Editing a minibinder against galactoside O-acetyltransferase

A tryptophan on a strand marks this site on galactoside O-acetyltransferase from Vibrio parahaemolyticus, alongside tyrosine-bearing loops and charged helical residues. The binder is a helical protein of 75 residues. All structures here are predicted, and the outcomes are computed from them rather than measured.

Target sequence: MEVIYTMKHNCFFLFVLFRKLFEFIKDFRRKCDKGYYRYIYRIPTSFIAGYSVNIHGEGELIVGENSYIGTNSAINLAKECSVSIGDNVSISHNVRIYTTTKESIKDPCGNSKVRNRDVNIGNNVWVGANVVVLPGVTICDNVTIGANSVVYKSIETPGVYTSSTMNFIKGY

Starting binder: SLSAREELRLAAQAVREQGSLSFEERMAYGQAILEATKEEAEQFSEDDAENLLLAGRTIRDGDYDEFLRFAEKVQ

Computed backbone of the complex, before any changes:
């Protein structure tokens, strides 16, 4: 414990002060982001967010009451699309919600065709950490999604879901 | 029944002593904080209520560093 602070007191003291300053800046940034998102999107005051949440794009975001989005999560709001999130939704940390995907087929000018599709998340949904939600997905009410899952198709039945388990391949 | 601050204090102590919690423990502590905070909503400033709610949600997620950060901000 004390070793961190005994060897080079002046250097370590300055690093402690700088770390405290950076923590204050993170807190201030989070408040600013919350205010900015409330101004840009229709978000109720009961929507709360962790640190470094990135909500971006020209589309619409609709969030019900008492919903939460965790640290480092992101919502992509493609033009003319919406993401809807119901009441009492927990979106854990490092979650990605996409409304855009690219098709491999090019238009006559050689450009990639982009597909934009809505995402709808119902009420009382818990999205586990590091989950990816792909464009066009609808998640019904009362669903729990296990961490590290990829949600590539709609969920129409309440319950607990996960998209992968560890598979034994071979021993050493 | 315990107040929101007392539930928060017990949860923070458990996290500091154990380092990590079982799924059942995380859910129990998180739910207790969230329920107590909602029952006591008029007793808290907007900032304290938000930090209590974030603490309850982050402990359920197993994000203990973020949980402790929000727990320490409640006055």
């Amino acid at each position: 414990m004390e070793v961190i602070y005994t060897m080079k007191h002046n250097c370590f003291f300055l690093f402690v002060l700088f770390r405290k300053l950076f923590e204050f800046i993170k807190d201030f940034r989070r408040k600013c982001d919350k205010g900015y998102y409330r101004y840009i999107y229709r978000i109720p005051t009961s929507f709360i967010a962790g640190y470094s949440v990135n909500i971006h794009g020209e589309g619409e975001l609709i969030v019900g009451e008492n919903s939460y989005i965790g640290t480092n999560s992101a919502i992509n709001l493609a033009k003319e699309c919406s993401v809807s999130i119901g009441d009492n939704v927990s979106i854990s940390h490092n979650v990605r919600i996409y409304t855009t995907t690219k098709e491999s087929i090019k238009d006559p000018c050689g450009n990639s065709k982009v597909r934009n599709r809505d995402v709808n998340i119902g009420n009382n949904v818990w999205v586990g950490a590091n989950v990816v939600v792909l464009p066009g997905v609808t998640i019904c009410d009362n669903v729990t999604i296990g961490a590290n899952s990829v949600v590539y198709k709609s969920i129409e039945t309440p319950g607990v879901y996960t998209s992968s388990t560890m598979n034994f391949i071979k021993g050493y | 029944s315990l107040s929101a601050r007392e539930e928060l204090r017990l949860a923070a102590q458990a996290v500091r002593e154990q380092g990590s919690l079982s799924f059942e423990e995380r859910m129990a502590y998180g739910q207790a904080i969230l329920e107590a905070t909602k029952e006591e909503a008029e007793q808290f400033s907007e900032d304290d209520a938000e930090n209590l709610l974030l603490a309850g949600r982050t402990i359920r997620d197993g994000d203990y560093d973020e949980f402790l950060r929000f727990a320490e901000k409640v006055q």

Initially, binder F23 and M27 on helix 2 lie against target W126. Helix 3 runs past target K34, I48 and Y68, while helix 4 meets target Y51 and D27. Each trial edits the best binder so far, called the reference, and is compared with it.

What does L53E do on helix 3?

Result: Predicted binding is about the same, so the edit is dropped. Leucine only grazes target I48, whereas glutamate rests against it. Binder E46 gains a salt bridge to target K34, but binder R57 loses its hydrogen bond to target S90, and these shifts may offset each other.

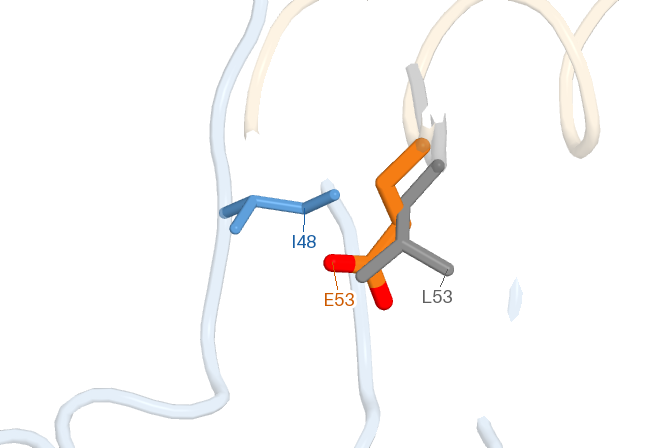
L53E beside target I48, with the old side chain gray, the new one orange and target residues blue, as in all close-ups. Here and below, any dashes link polar atoms that lie close in one sampled model; the text goes by what most predictions agree on, which may be fewer bonds.

How does K73L fare on helix 4?

Result: Predicted binding is stronger, and this becomes the reference. Lysine's salt bridge with target D27 gives way to simple contact from leucine. Binder N51 also gains a hydrogen bond to target R30, and binder L54 reaches target A49. An exposed salt bridge competes with water, so a nonpolar side chain may seat the helix better.

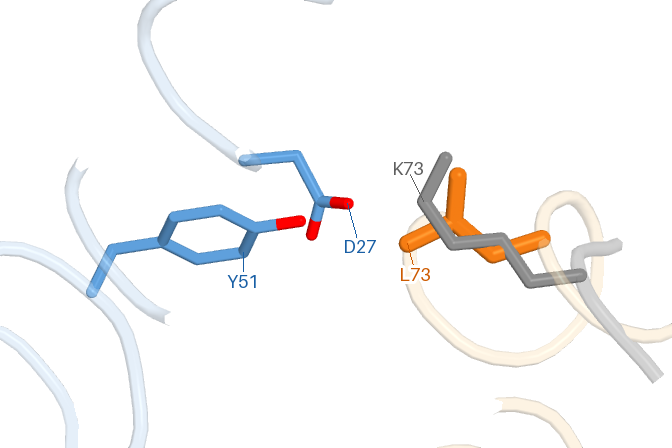
K73L with target D27 and Y51.

What happens with R57L and R60H on helix 3?

Result: The pair is far weaker in predicted binding, with no reliable placement on the target, and is discarded. Binder R57 lies along target Y68 and hydrogen-bonds to target S90 and the N66 backbone, while binder R60 is peripheral. Leucine cannot make those bonds, a plausible cause, though neither edit is tested alone.

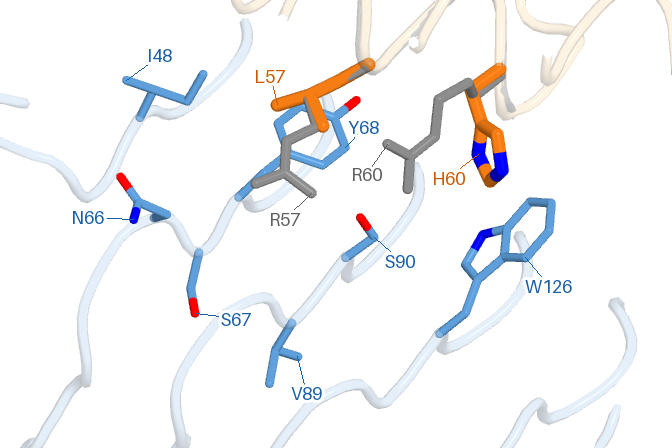
R57L and R60H, overlaid on the earlier pose, with target I48, N66, S67, Y68, V89, S90 and W126.

What about R26F on helix 2 with T58I on helix 3?

Result: Predicted binding becomes much weaker, and the reference stands. The original side chains only brush target W126 and Y68, respectively, and the variant's position is uncertain. Such faint contacts explain neither the drop nor which edit causes it.

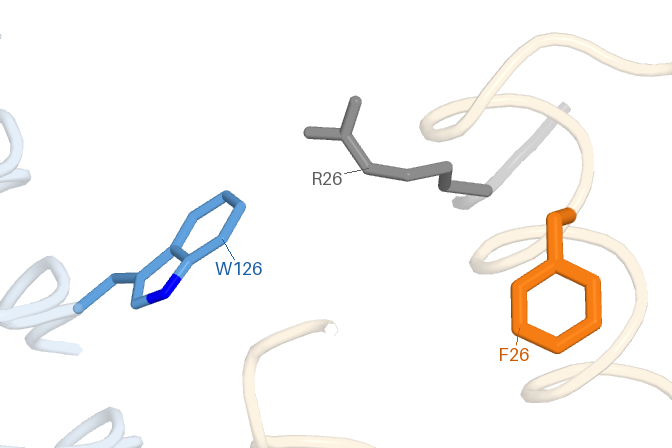
R26F near target W126, overlaid on the earlier pose.

Where does F23V on helix 2 lead?

Result: It leads to far weaker predicted binding and is rejected. Phenylalanine sits against target W126, and with valine no dependable binding arrangement emerges. The short, branched side chain probably cannot cover the tryptophan or support the binder's helices as the ring does.

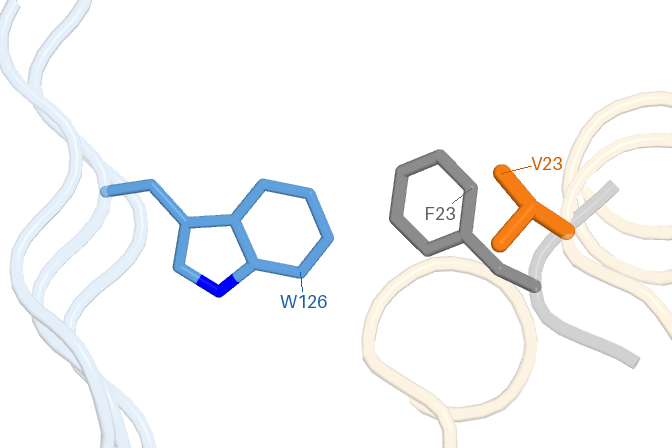
F23V with target W126.

What follows from L53M on helix 3?

Result: Predicted binding holds level, and leucine stays. Methionine skims target I48 just as leucine does. Together with the glutamate trial, this suggests a tolerant position at the interface's edge.

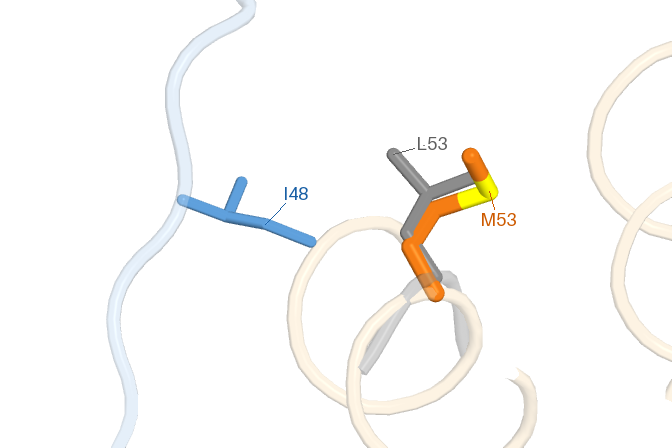
L53M with target I48.

How does L73S on helix 4 compare?

Result: Serine gives weaker predicted binding and is not kept. It trades leucine's contact with target D27 for a hydrogen bond to target Y51. Elsewhere, binder F23 leaves target W126, and binder D61 loses its bond to target S92. Leucine now outranks both lysine and serine, suggesting that nonpolar bulk matters more here than a polar bond.

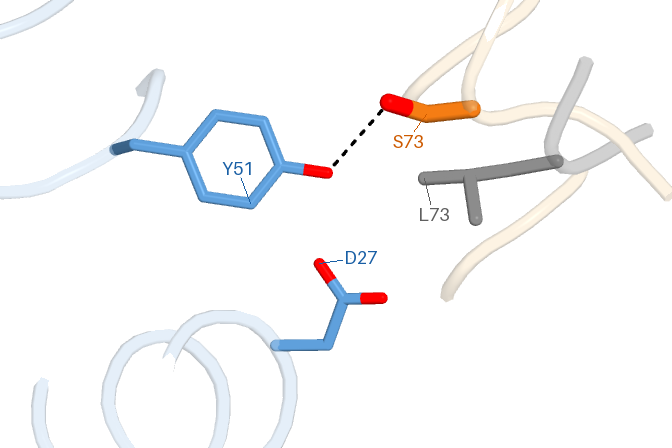
L73S with target D27 and Y51.

What comes of R26W on helix 2 with E66K on helix 4?

Result: Predicted binding is much weaker, no convincing complex appears, and both edits are dropped. Binder R26 has only a glancing contact with target W126, while binder E66 hydrogen-bonds to target T71. Lysine might be repelled by nearby target K26, or tryptophan might be too bulky, but the trial cannot separate them.

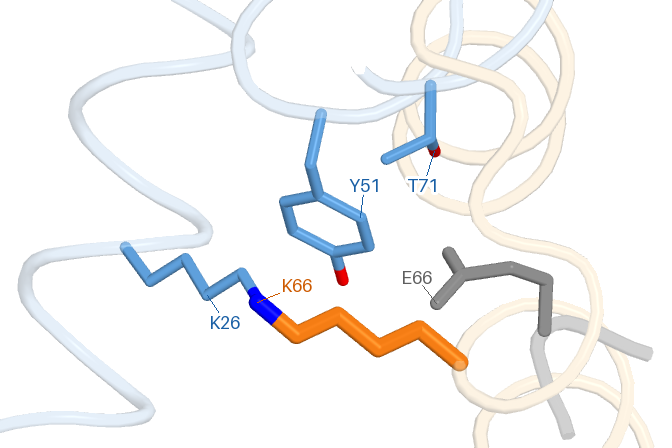
E66K, overlaid on the earlier pose, with target K26, Y51 and T71.

And R69W with F70L, both on helix 4?

Result: This variant is set aside with far weaker predicted binding and no settled position. Both original residues lean on target Y51, and binder F70 also meets target R30. Although R69W removes a positive charge near target K26, the altered shapes may fit poorly around the tyrosine. Either edit could be responsible.

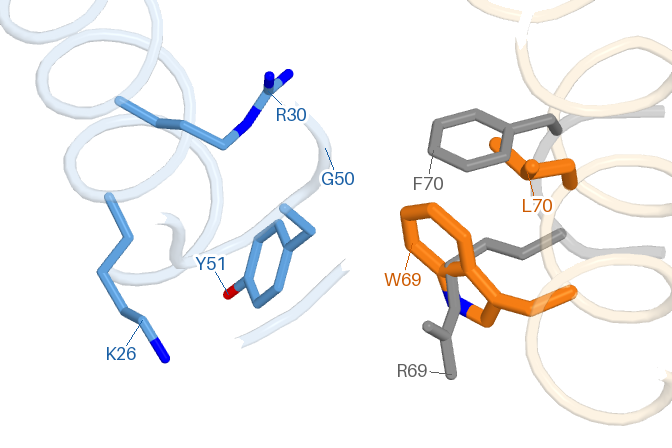
R69W and F70L with target K26, R30, G50 and Y51.

What is the effect of N51E and D61I on helix 3?

Result: Much weaker binding is predicted, without a trustworthy arrangement, so the reference remains. Binder N51 hydrogen-bonds to target R30, and binder D61 to target Y68, S92 and W126. Isoleucine cannot satisfy that polar cluster, which may explain the loss, although N51E could contribute.

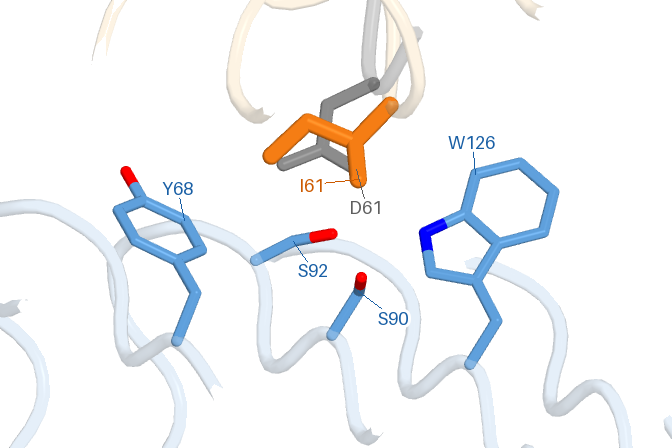
D61I with target Y68, S90, S92 and W126.

How do R9Q on helix 1 and S20D in a loop turn out?

Result: Predicted binding is weaker, and neither is kept. Neither position consistently touches the target before or after, though binder L54 loses contact with target A49. The contacts offer little explanation.

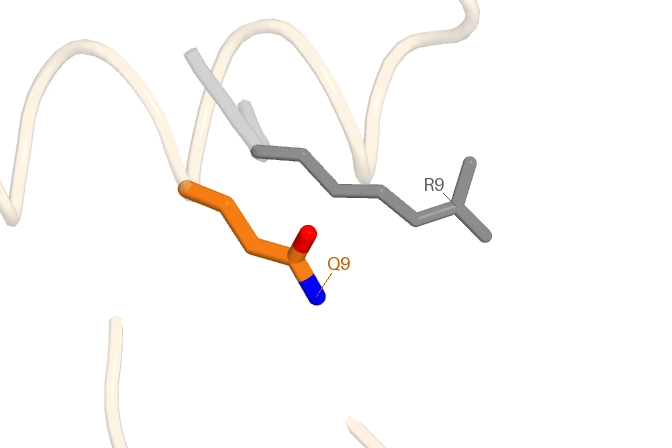
R9Q, with no target residue close enough to draw.

What do E25Q on helix 2 and R60Q on helix 3 bring?

Result: They bring stronger predicted binding, and both enter the reference. Binder position 25 stays clear of the target, while position 60 goes from brushing target S90 and W126 to brushing only W126. Binder D61 exchanges its hydrogen bonds to target S92 and W126 for one to the H93 backbone, and binder R57 bonds to the target V89 backbone. The benefit may come indirectly through this rearrangement and cannot be assigned to either edit.

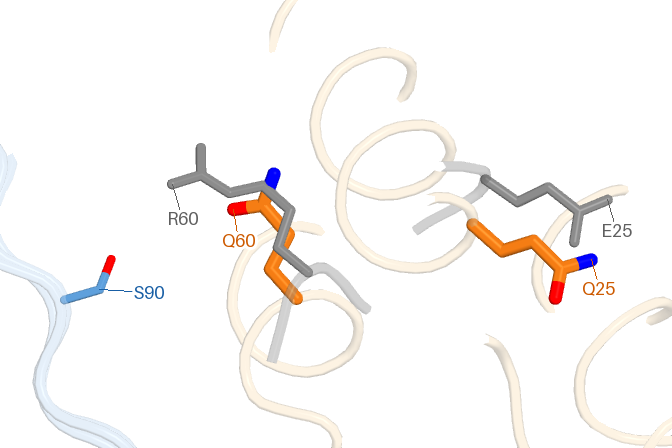
R60Q and E25Q, with target S90.

What happens with L54A on helix 3 and D63S in the following loop?

Result: Predicted binding is essentially unchanged, and the pair is left behind. Alanine gives up leucine's close fit against target I48, A49 and Y68, while serine turns aspartate's contact with target H93 into a hydrogen bond. Binder R69 moves from target K26 into a salt bridge with target D27. Gains may be masking losses.

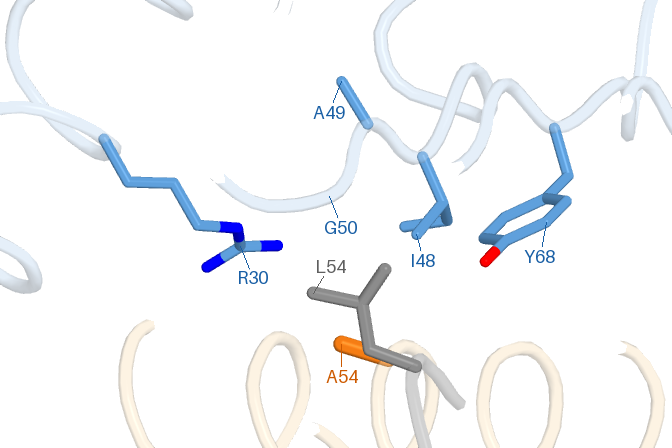
L54A with target R30, I48, A49, G50 and Y68.

How does E66M fare on helix 4?

Result: The edit makes predicted binding weaker and is discarded. Methionine touches target Y51 and T71 just as glutamate does, but binder D61 loses its hydrogen bonds to target H93, and binder R57 its bond to the target V89 backbone. The cost may lie in those neighbouring contacts.

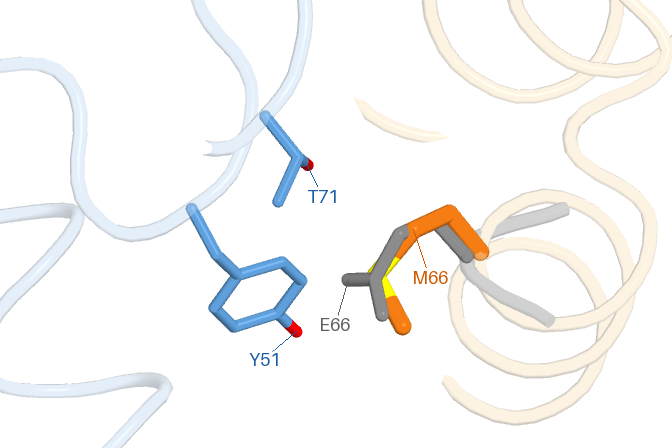
E66M with target Y51 and T71.

What about T58F on helix 3 with E66T on helix 4?

Result: Predicted binding is stronger, and both edits are carried forward. At binder position 58, threonine meets only target Y68, whereas phenylalanine spans G50, Y51 and Y68. The new T66 keeps contact with target Y51 but releases T71. A ring between the tyrosines plausibly buries more surface, and the shorter T66 may leave it room, but their contributions are not isolated.

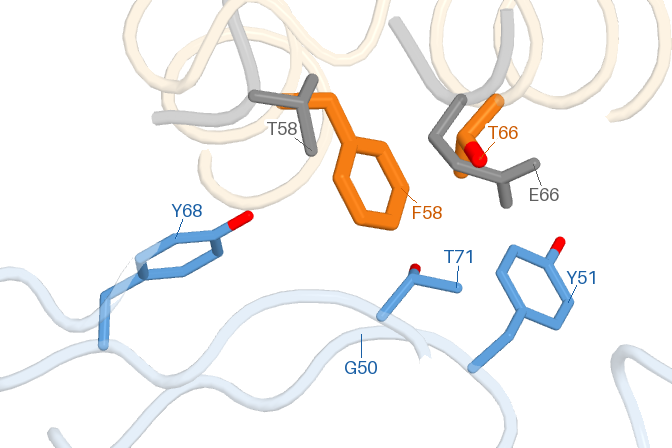
T58F and E66T with target G50, Y51, Y68 and T71.

What does G62D do in the loop after helix 3?

Result: Predicted binding turns weaker, so glycine stays. Both residues merely graze target H93, and binder D61 even regains its bond to target S92. Contacts do not account for the decline, but the turn may need glycine's flexibility or tolerate another acid poorly.

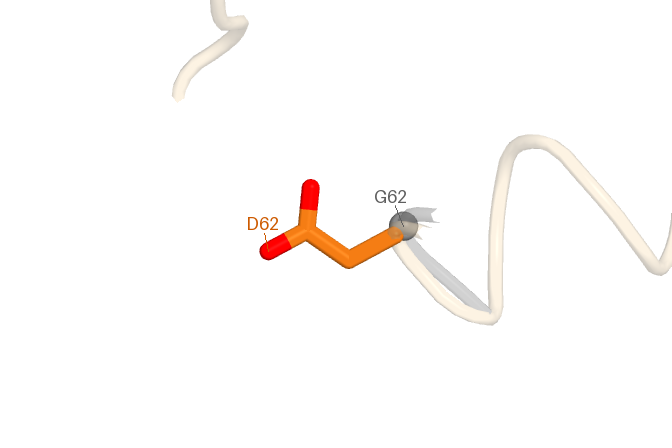
G62D, with no target residue near enough to show.

And D63A in the same loop?

Result: Alanine leaves predicted binding far weaker and is rejected. Aspartate's contact with target H93 disappears, as does that between binder F58 and target Y68. Since serine was tolerated here alongside L54A, the position may need a polar group more than a negative charge.

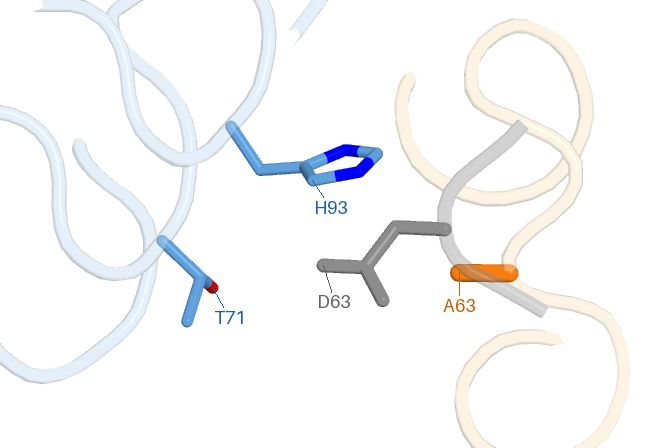
D63A with target T71 and H93.

The best design overall carries E25Q, T58F, R60Q, E66T and K73L. Its predicted binding is far stronger than the starting binder's, and its interface is modelled with confidence.

Final binder: SLSAREELRLAAQAVREQGSLSFEQRMAYGQAILEATKEEAEQFSEDDAENLLLAGRFIQDGDYDTFLRFAELVQ

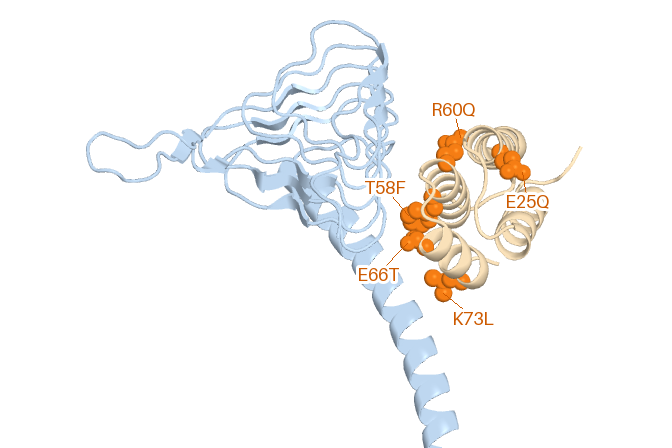
The final complex, with the target pale blue, the binder pale orange and side chains that differ from the start as orange spheres.

What does this target want from a binder? The predictions favor nonpolar cover over its aromatic residues, with binder F58 and F70 at target Y51 and Y68, and binder M27 at target W126. They also favor leucine at binder position 73 and phenylalanine at 23, although F23 has no steady target contact in the final model.

Beside that patch, the favored designs keep polar side chains: binder R57 bonding to target S90, binder D61 to target Y68 and H93, and aspartate or perhaps serine at binder position 63 next to H93. Binder E50 pairs with target K34, and position 53 appears flexible in its choice of residue.

The predictions argue against valine at binder position 23, serine at 73, methionine at 66, aspartate at 62 and alanine at 63. Aromatics at 26, nonpolar replacements at 57 or 61, and reshaping 69 and 70 also look unfavorable, though that evidence comes only from paired edits.